Side-chain swaps in a minibinder against an aspartyl/asparaginyl/proline hydroxylase domain

The target is a protein containing an aspartyl/asparaginyl/proline hydroxylase domain. Its site is made mostly of loops, with some helix and strand, and mixes charged and nonpolar side chains.

Target sequence: MEARTKYKLPTHGELKHIDIDLDKLQAATDKLAAEYVDVKTANKMLCDNHMALSKSVYDNFMQINLTEFGGDKELKYTDSIKERLRRGEEKLYNKPNDKYIGSYFEEITSQFKCDKMRVRITKLDPGTDVPMHIDYDPTYATRVVIPVYTNPKVKNRFKVRGEEVETHLEAGKAYFFNTGFAHGVFNESDEPRIAFMFSLDGQDDITDIKL

Starting binder, 94 residues: MNLLDEIDEILEDLEDVDEDNNYDFLDDISVFLDQFENNEELNDEELSKELKKYYKQAKKEVKKNGEISPEVKKELKSILKPIKKKVKKVLSKF

Co-folded model of the target and the binder:
């Protein structure tokens, strides 16, 4: 079966077959509280990620990589964007580190059939507005988002067919996220939003996600 | 993720935009335009104004006729190319 493009998938969907103990996930995440670095540093091997976010967003957007860059050399953007993405940054962040190996994070990702890429924890400080942007079509990589700490004032936004759609994601649930549509997240709360996220090399884990 | 990726995707999609994806194509342009207008390293009032002009015309044509005219597609392509060149130039400094 051929992979579904962004047009054949909803904006998001819960992956109900994934079993998560939220207390364990929060405890594992809390142990890494000192390991956050700014997202520009965490993503230093990504091609040209700087221009998607303003400096003020970068200052309030933190990340812990659980898989590191495993490639031999820096990617270049002289090829077509599709070819660069197929060879590129998601698939090459595939080297598990000490924070991931043997952790509860690995226990969660082991429930997914597809290869895992760019496994990470992200933190948005209070008031951070990640503006609308587009990442990869799901044919390249399938994003999974698992909120660890969130609240109803964390607004996940999509823009689809001229309409802005807002949704709230529940902590401890796994979600497919259609990054081929324009999307953003606004932490309008006074608490940090923390999410465990990764990409999958394929769509075998989202067969039940339908329009 | 990055602005170069977004504009490359828009340029590729422009070749294949049809009645099934034209609204989503327009959304991609509007998102890029917001990012381009508000980026401190890229701000270029002339290029932004011209892209916005043809974006508005394309949006009007889709609403009225269900498709973007060949003339507006040509103008969009014509303005997106120098915008891409500027994005590349700025990225080469970082």
């Amino acid at each position: 079966m051929e992979a579904r493009t962004k047009y054949k998938l909803p904006t998001h969907g819960e992956l109900k077959h994934i079993d998560i103990d939220l207390d364990k996930l929060q405890a594992a995440t809390d142990k890494l509280a000192a390991e956050y670095v700014d997202v520009k540093t965490a993503n230093k091997m990504l091609c040209d990620n700087h221009m998607a976010l303003s400096k003020s967003v970068y200052d309030n957007f933190m990340q812990i990589n659980l898989t590191e860059f495993g490639g031999d050399k820096e990617l270049k953007y002289t090829d077509s964007i599709k070819e660069r993405l197929r060879r590129g940054e998601e698939k090459l962040y595939n080297k598990p580190n000490d924070k991931y190996i043997g952790s509860y994070f690995e226990e969660i990702t082991s429930q997914f059939k597809c290869d895992k890429m760019r496994v990470r924890i992200t933190k948005l400080d209070p008031g951070t507005d990640v503006p609308m942007h587009i990442d990869y079509d799901p044919t390249y990589a399938t994003r999974v988002v698992i909120p660890v700490y969130t609240n109803p004032k964390v607004k996940n936004r999509f823009k689809v067919r001229g309409e802005e759609v807002e949704t709230h994601l529940e902590a401890g649930k796994a979600y497919f996220f259609n990054t081929g549509f324009a999307h953003g997240v606004f932490n309008e709360s006074d608490e940090p939003r923390i999410a465990f996220m990764f990409s999958l090399d394929g769509q075998d884990d989202i067969t039940d996600i339908k329009l | 993720m990055n602005l170069l990726d977004e504009i490359d995707e828009i340029l590729e999609d422009l070749e294949d935009v049809d009645e099934d994806n034209n609204y989503d194509f327009l959304d991609d342009i509007s998102v890029f335009l917001d990012q381009f207008e508000n980026n401190e390293e890229l701000n270029d009032e002339e290029l932004s104004k011209e892209l916005k002009k043809y974006y508005k015309q394309a949006k009007k044509e889709v609403k009225k006729n269900g498709e973007i005219s060949p003339e507006v597609k040509k103008e969009l392509k014509s303005i997106l190319k120098p915008i891409k060149k500027k994005v590349k130039k700025v990225l080469s400094k970082f």

All structures and outcomes here come from prediction, not experiment. Each trial alters the best binder so far, called the template, and is compared with it.

Trial 1 swaps Tyr23 to Gln in the binder's second helix, where the ring rests against target Arg161. The variant should bind about as avidly as the template. Gln keeps the contact, suggesting that the ring is dispensable, and the template stands.

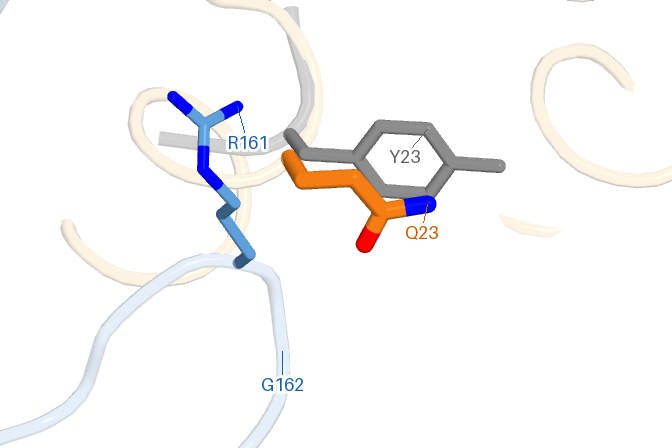
Tyr23 to Gln near target Arg161 and Gly162, with the old side chain gray, the new one orange and target residues blue. Throughout, dashed lines are the polar contacts of just the one model drawn; some don't hold up in repeat predictions, and the text doesn't count them.

Trial 2 swaps Glu9 to Tyr in the first helix, where Glu only grazes target Ile81. With this swap, predicted affinity rises. The ring lies against target Arg4 and Leu85, probably covering surface that a carboxylate suits poorly, and binder Asp13 and Asp28 gain salt bridges to Arg4. Tyr9 joins the template.

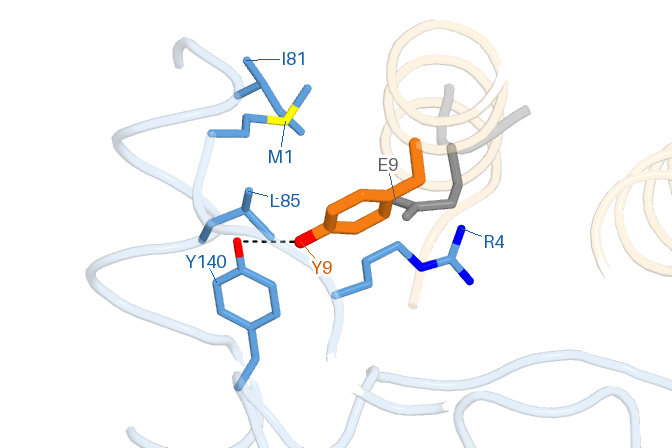
Glu9 to Tyr among target Met1, Arg4, Ile81, Leu85 and Tyr140.

Trial 3 combines Glu12 to Thr in the first helix with Asn21 to Glu in the following loop. The old residues touch target Met1 and Tyr7, respectively. The pair leaves the modelled hold about as it was. Both contacts persist, so these positions seem tolerant, and neither swap is kept.

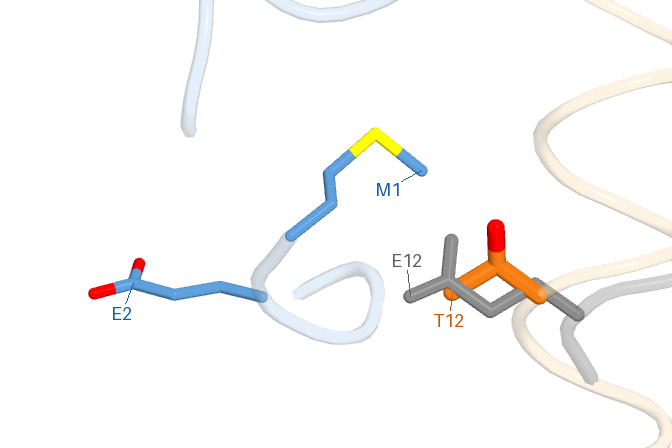
Glu12 to Thr beside target Met1 and Glu2.

Trial 4 swaps Leu42 to Ala, at a loop position that leans on target Met51. The variant is expected to bind about as well as the template. Ala makes no lasting contact, which implies that this hydrophobic patch contributes little. Leu42 stays.

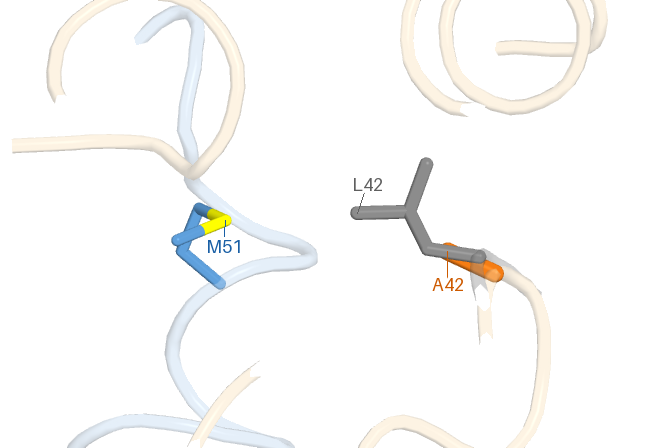
Leu42 to Ala near target Met51.

Trial 5 swaps Tyr23 to Leu, again where the ring meets target Arg161. Computed affinity goes up. Leu keeps that contact, while binder Asn2 and Asp5 gain hydrogen bonds to target Glu89 and Tyr136. A compact aliphatic group may fit the arginine's hydrocarbon stem better than Tyr or Gln does. Leu23 is carried forward.

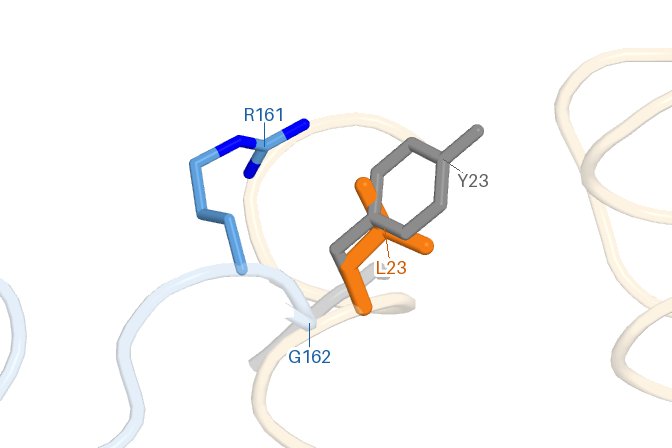
Tyr23 to Leu beside target Arg161 and Gly162.

Trial 6 combines Glu6 to Leu, Asp13 to Lys, Leu23 to Phe and Gln35 to His, all in the first two helices. Asp13 forms a salt bridge with target Arg4 and Leu23 meets Arg161, while Glu6 brushes Ile134 and Gln35 brushes Ala52, Met132 and His133. The set leaves the predicted hold much looser. His35 hydrogen-bonds to the backbone of target Ala52 and Met132, but Lys13 loses the bridge and the binder shifts. Placing a positive charge near Arg4 is a plausible cause, though no swap is isolated. All are discarded.

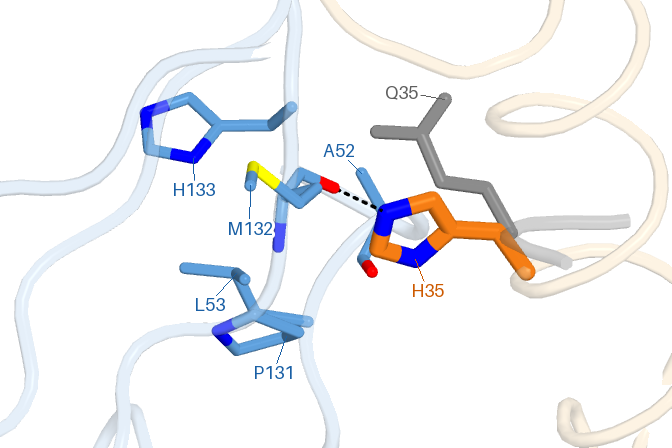
Gln35 to His among target Ala52, Leu53, Pro131, Met132 and His133.

Trial 7 pairs Leu23 to Glu, against target Arg161, with Glu41 to Val, in a loop with no stable target contact. The variant should bind less avidly. Glu23 touches Arg161 without forming a salt bridge, and binder Asp5 loses target Tyr136. Position 23 may prefer nonpolar contact to an opposite charge, although Val41 could share the blame. The template stands.

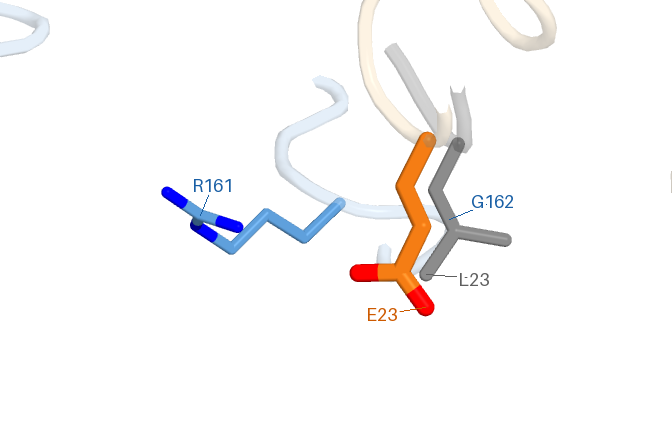
Leu23 to Glu next to target Arg161 and Gly162.

Trial 8 swaps Tyr9 to His, replacing a ring that lies against target Arg4, Leu85 and Tyr140. Predicted affinity falls. His touches Ile81 instead, and the binder moves, losing its hydrogen bonds to target Glu89 and Tyr136. The smaller, more polar ring probably cannot span the same surface, and Tyr9 stays.

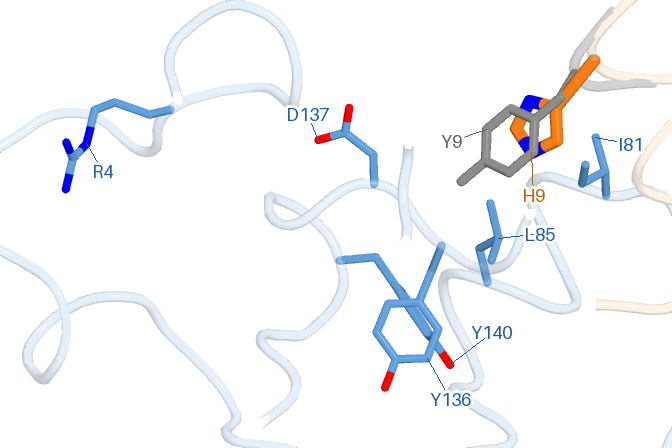
Tyr9 to His among target Arg4, Ile81, Leu85, Tyr136, Asp137 and Tyr140.

Trial 9 pairs Asp28 to Ile in the second helix with Phe94 to Gln at the C terminus. Asp28 touches target Ile134 and forms salt bridges with Arg4 and Lys6, whereas Phe94 only skims Met51. The swaps leave the modelled hold tighter. Ile28 gives up the bridges but stays against Ile134, Gln94 has no regular partner, and binder Tyr9 gains contacts with target Lys6 and Asp137. Hydrophobic contact with Ile134 may outweigh exposed ion pairs, but the swaps are not tested apart. Both enter the template.

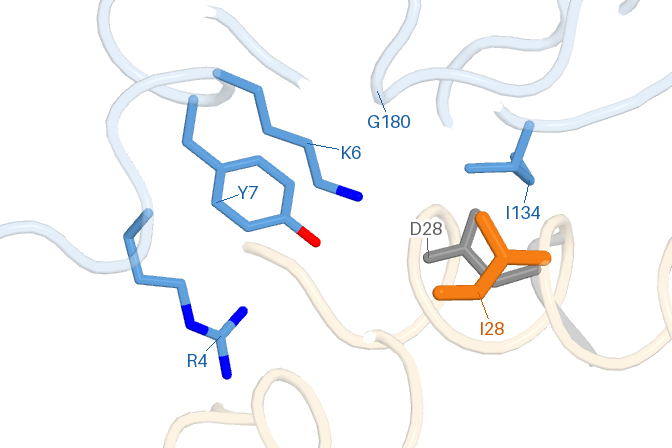
Asp28 to Ile among target Arg4, Lys6, Tyr7, Ile134 and Gly180.

Trial 10 combines Leu23 to Tyr with Val31 to Ala, both in the second helix. Leu23 meets target Arg161, and Val31 sits on Met132 and His133. The variant is expected to bind far less avidly. Tyr23 still touches Arg161, but Ala31 reaches only Met132. Undoing the gain of trial 5 while shrinking a nonpolar contact could account for the drop, and neither swap is kept.

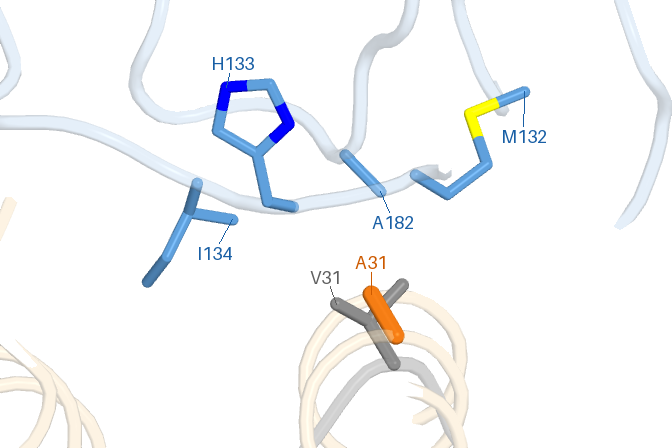
Val31 to Ala, made with Leu23 to Tyr, near target Met132, His133, Ile134 and Ala182.

Trial 11 makes Val31 to Ala alone, at the same contact with target Met132 and His133. Computed affinity falls, though less than in trial 10. Ala again misses His133, and binder Asp5 loses its hydrogen bond to target Tyr136. Valine's branches appear to fill useful space, and the milder loss suggests that Tyr23 added to the earlier one. Val31 stays.

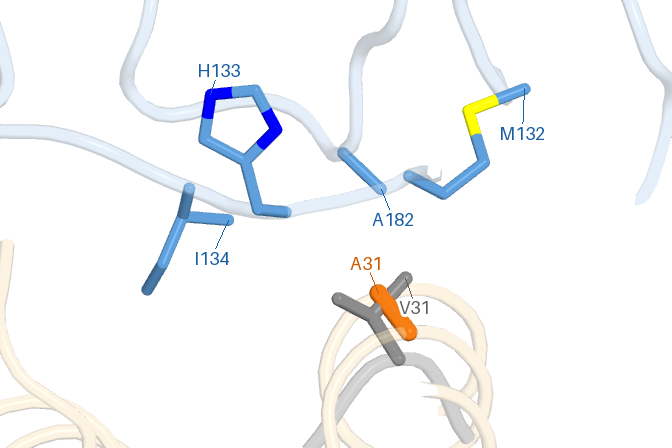
Val31 to Ala alone, near target Met132, His133, Ile134 and Ala182.

Trial 12 pairs Asn2 to Ser in the N-terminal loop with Asp16 to Val in the first helix. Asn2 lightly touches target Ala52, Glu89 and Tyr136, and Asp16 grazes Ala3 and Arg4. The pair leaves the predicted hold looser. Ser2 meets target Asp48, Val16 makes no lasting contact, and binder Asp5 and Tyr9 lose hydrogen bonds. The faint original contacts do not readily explain this, and the template stands.

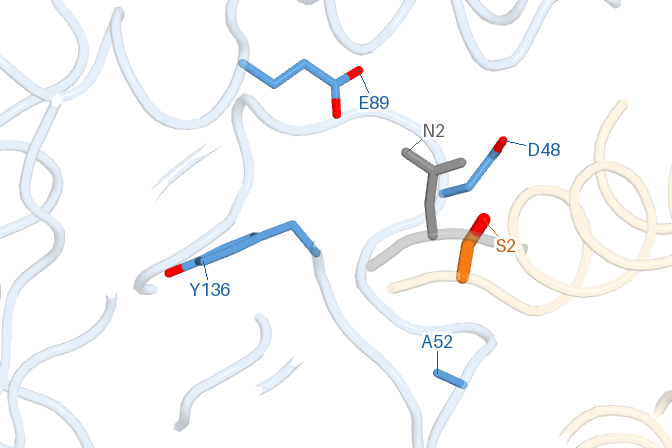
Asn2 to Ser near target Asp48, Ala52, Glu89 and Tyr136.

Trial 13 combines Glu6 to Gln, Asn21 to Thr, Asp24 to Thr and Asp34 to Glu. Glu6 touches target Ile134, Asn21 touches Tyr7, and Asp34 has no steady partner. Asp24, in the second helix, sits against target Tyr7, Arg161 and Phe181 and hydrogen-bonds to the Arg161 backbone. The variant should bind more avidly. Thr24 keeps that bond and both aromatic contacts while adding Val160, Thr21 stays on Tyr7, and Gln6 and Glu34 make no stable contact. Threonine's hydroxyl and methyl may suit the mixed surface at position 24, but the gain belongs to the whole set, which is carried forward.

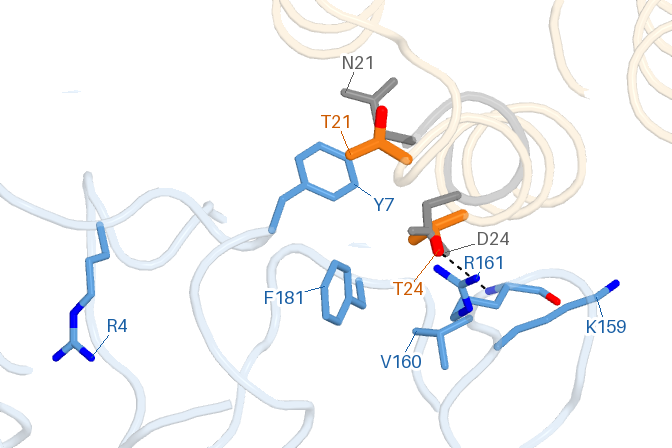
Asp24 to Thr and Asn21 to Thr among target Arg4, Tyr7, Lys159, Val160, Arg161 and Phe181.

Trial 14 swaps Asp13 to Glu, where Asp now forms a salt bridge with target Lys6 and both rests on and hydrogen-bonds to Tyr7. Predicted affinity drops. Glu retains only the hydrogen bond. Since the charge is unchanged, the extra methylene probably misplaces the carboxylate. Asp13 stays.

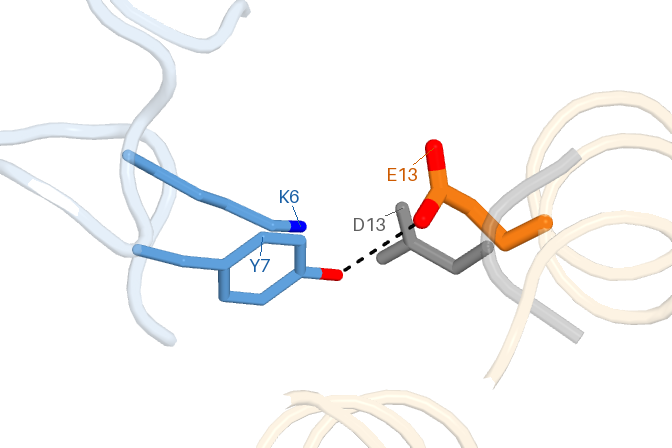
Asp13 to Glu beside target Lys6 and Tyr7.

Trial 15 swaps Thr24 to Glu, where Thr lies against target Tyr7, Val160 and Phe181 and bonds to the Arg161 backbone. The swap leaves the modelled hold much looser. Glu gains a salt bridge with Arg161 but loses the backbone bond, Val160 and Phe181. This spot seems to need a short side chain, as both Asp and Thr make the bond. Thr24 stays.

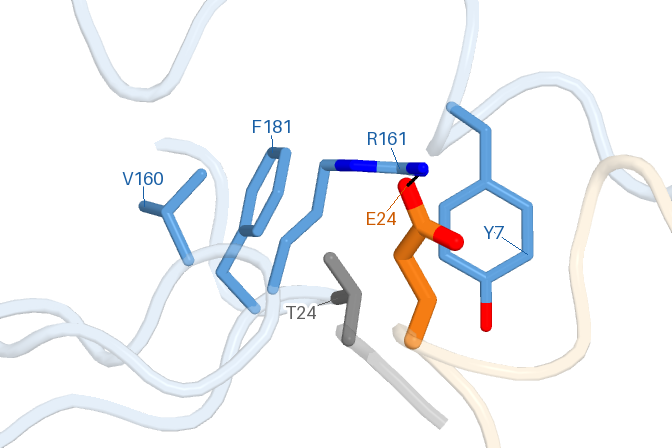
Thr24 to Glu among target Tyr7, Val160, Arg161 and Phe181.

The best design comes from trial 13 and is predicted to bind far better than the start, with a confidently modelled interface. It carries Gln6, Tyr9, Thr21, Leu23, Thr24, Ile28, Glu34 and Gln94.

Final sequence: MNLLDQIDYILEDLEDVDEDTNLTFLDIISVFLEQFENNEELNDEELSKELKKYYKQAKKEVKKNGEISPEVKKELKSILKPIKKKVKKVLSKQ

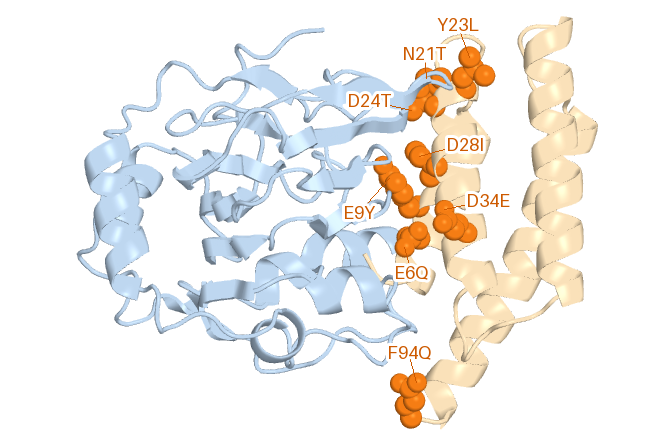
The final complex, with the target pale blue, the binder pale orange and side chains that differ from the start as orange spheres.

The predictions favor a binder that engages this target mainly through its first two helices. On the first, they favor Tyr at position 9, hydrogen-bonded to target Asp137, and a short acid at 13 for target Lys6 and Tyr7. Binder Asp5 and Asp8 pair with target Arg84, though neither is varied. On the second, they favor Leu at 23 against target Arg161, a short hydrogen-bonding residue at 24 for that arginine's backbone, and Val at 31 against target Met132 to Ile134. Ile28 and Thr24 fit this pattern but are supported only within combined swaps. Binder positions 12, 21 and 42 appear tolerant.

The predictions argue against His at 9, Tyr at 23, Ala at 31 and the longer Glu at 13 or 24, and less firmly against Lys at 13 or Glu at 23. Although the site is rich in Arg and Lys, they favor side chains of the right length and shape over added salt bridges.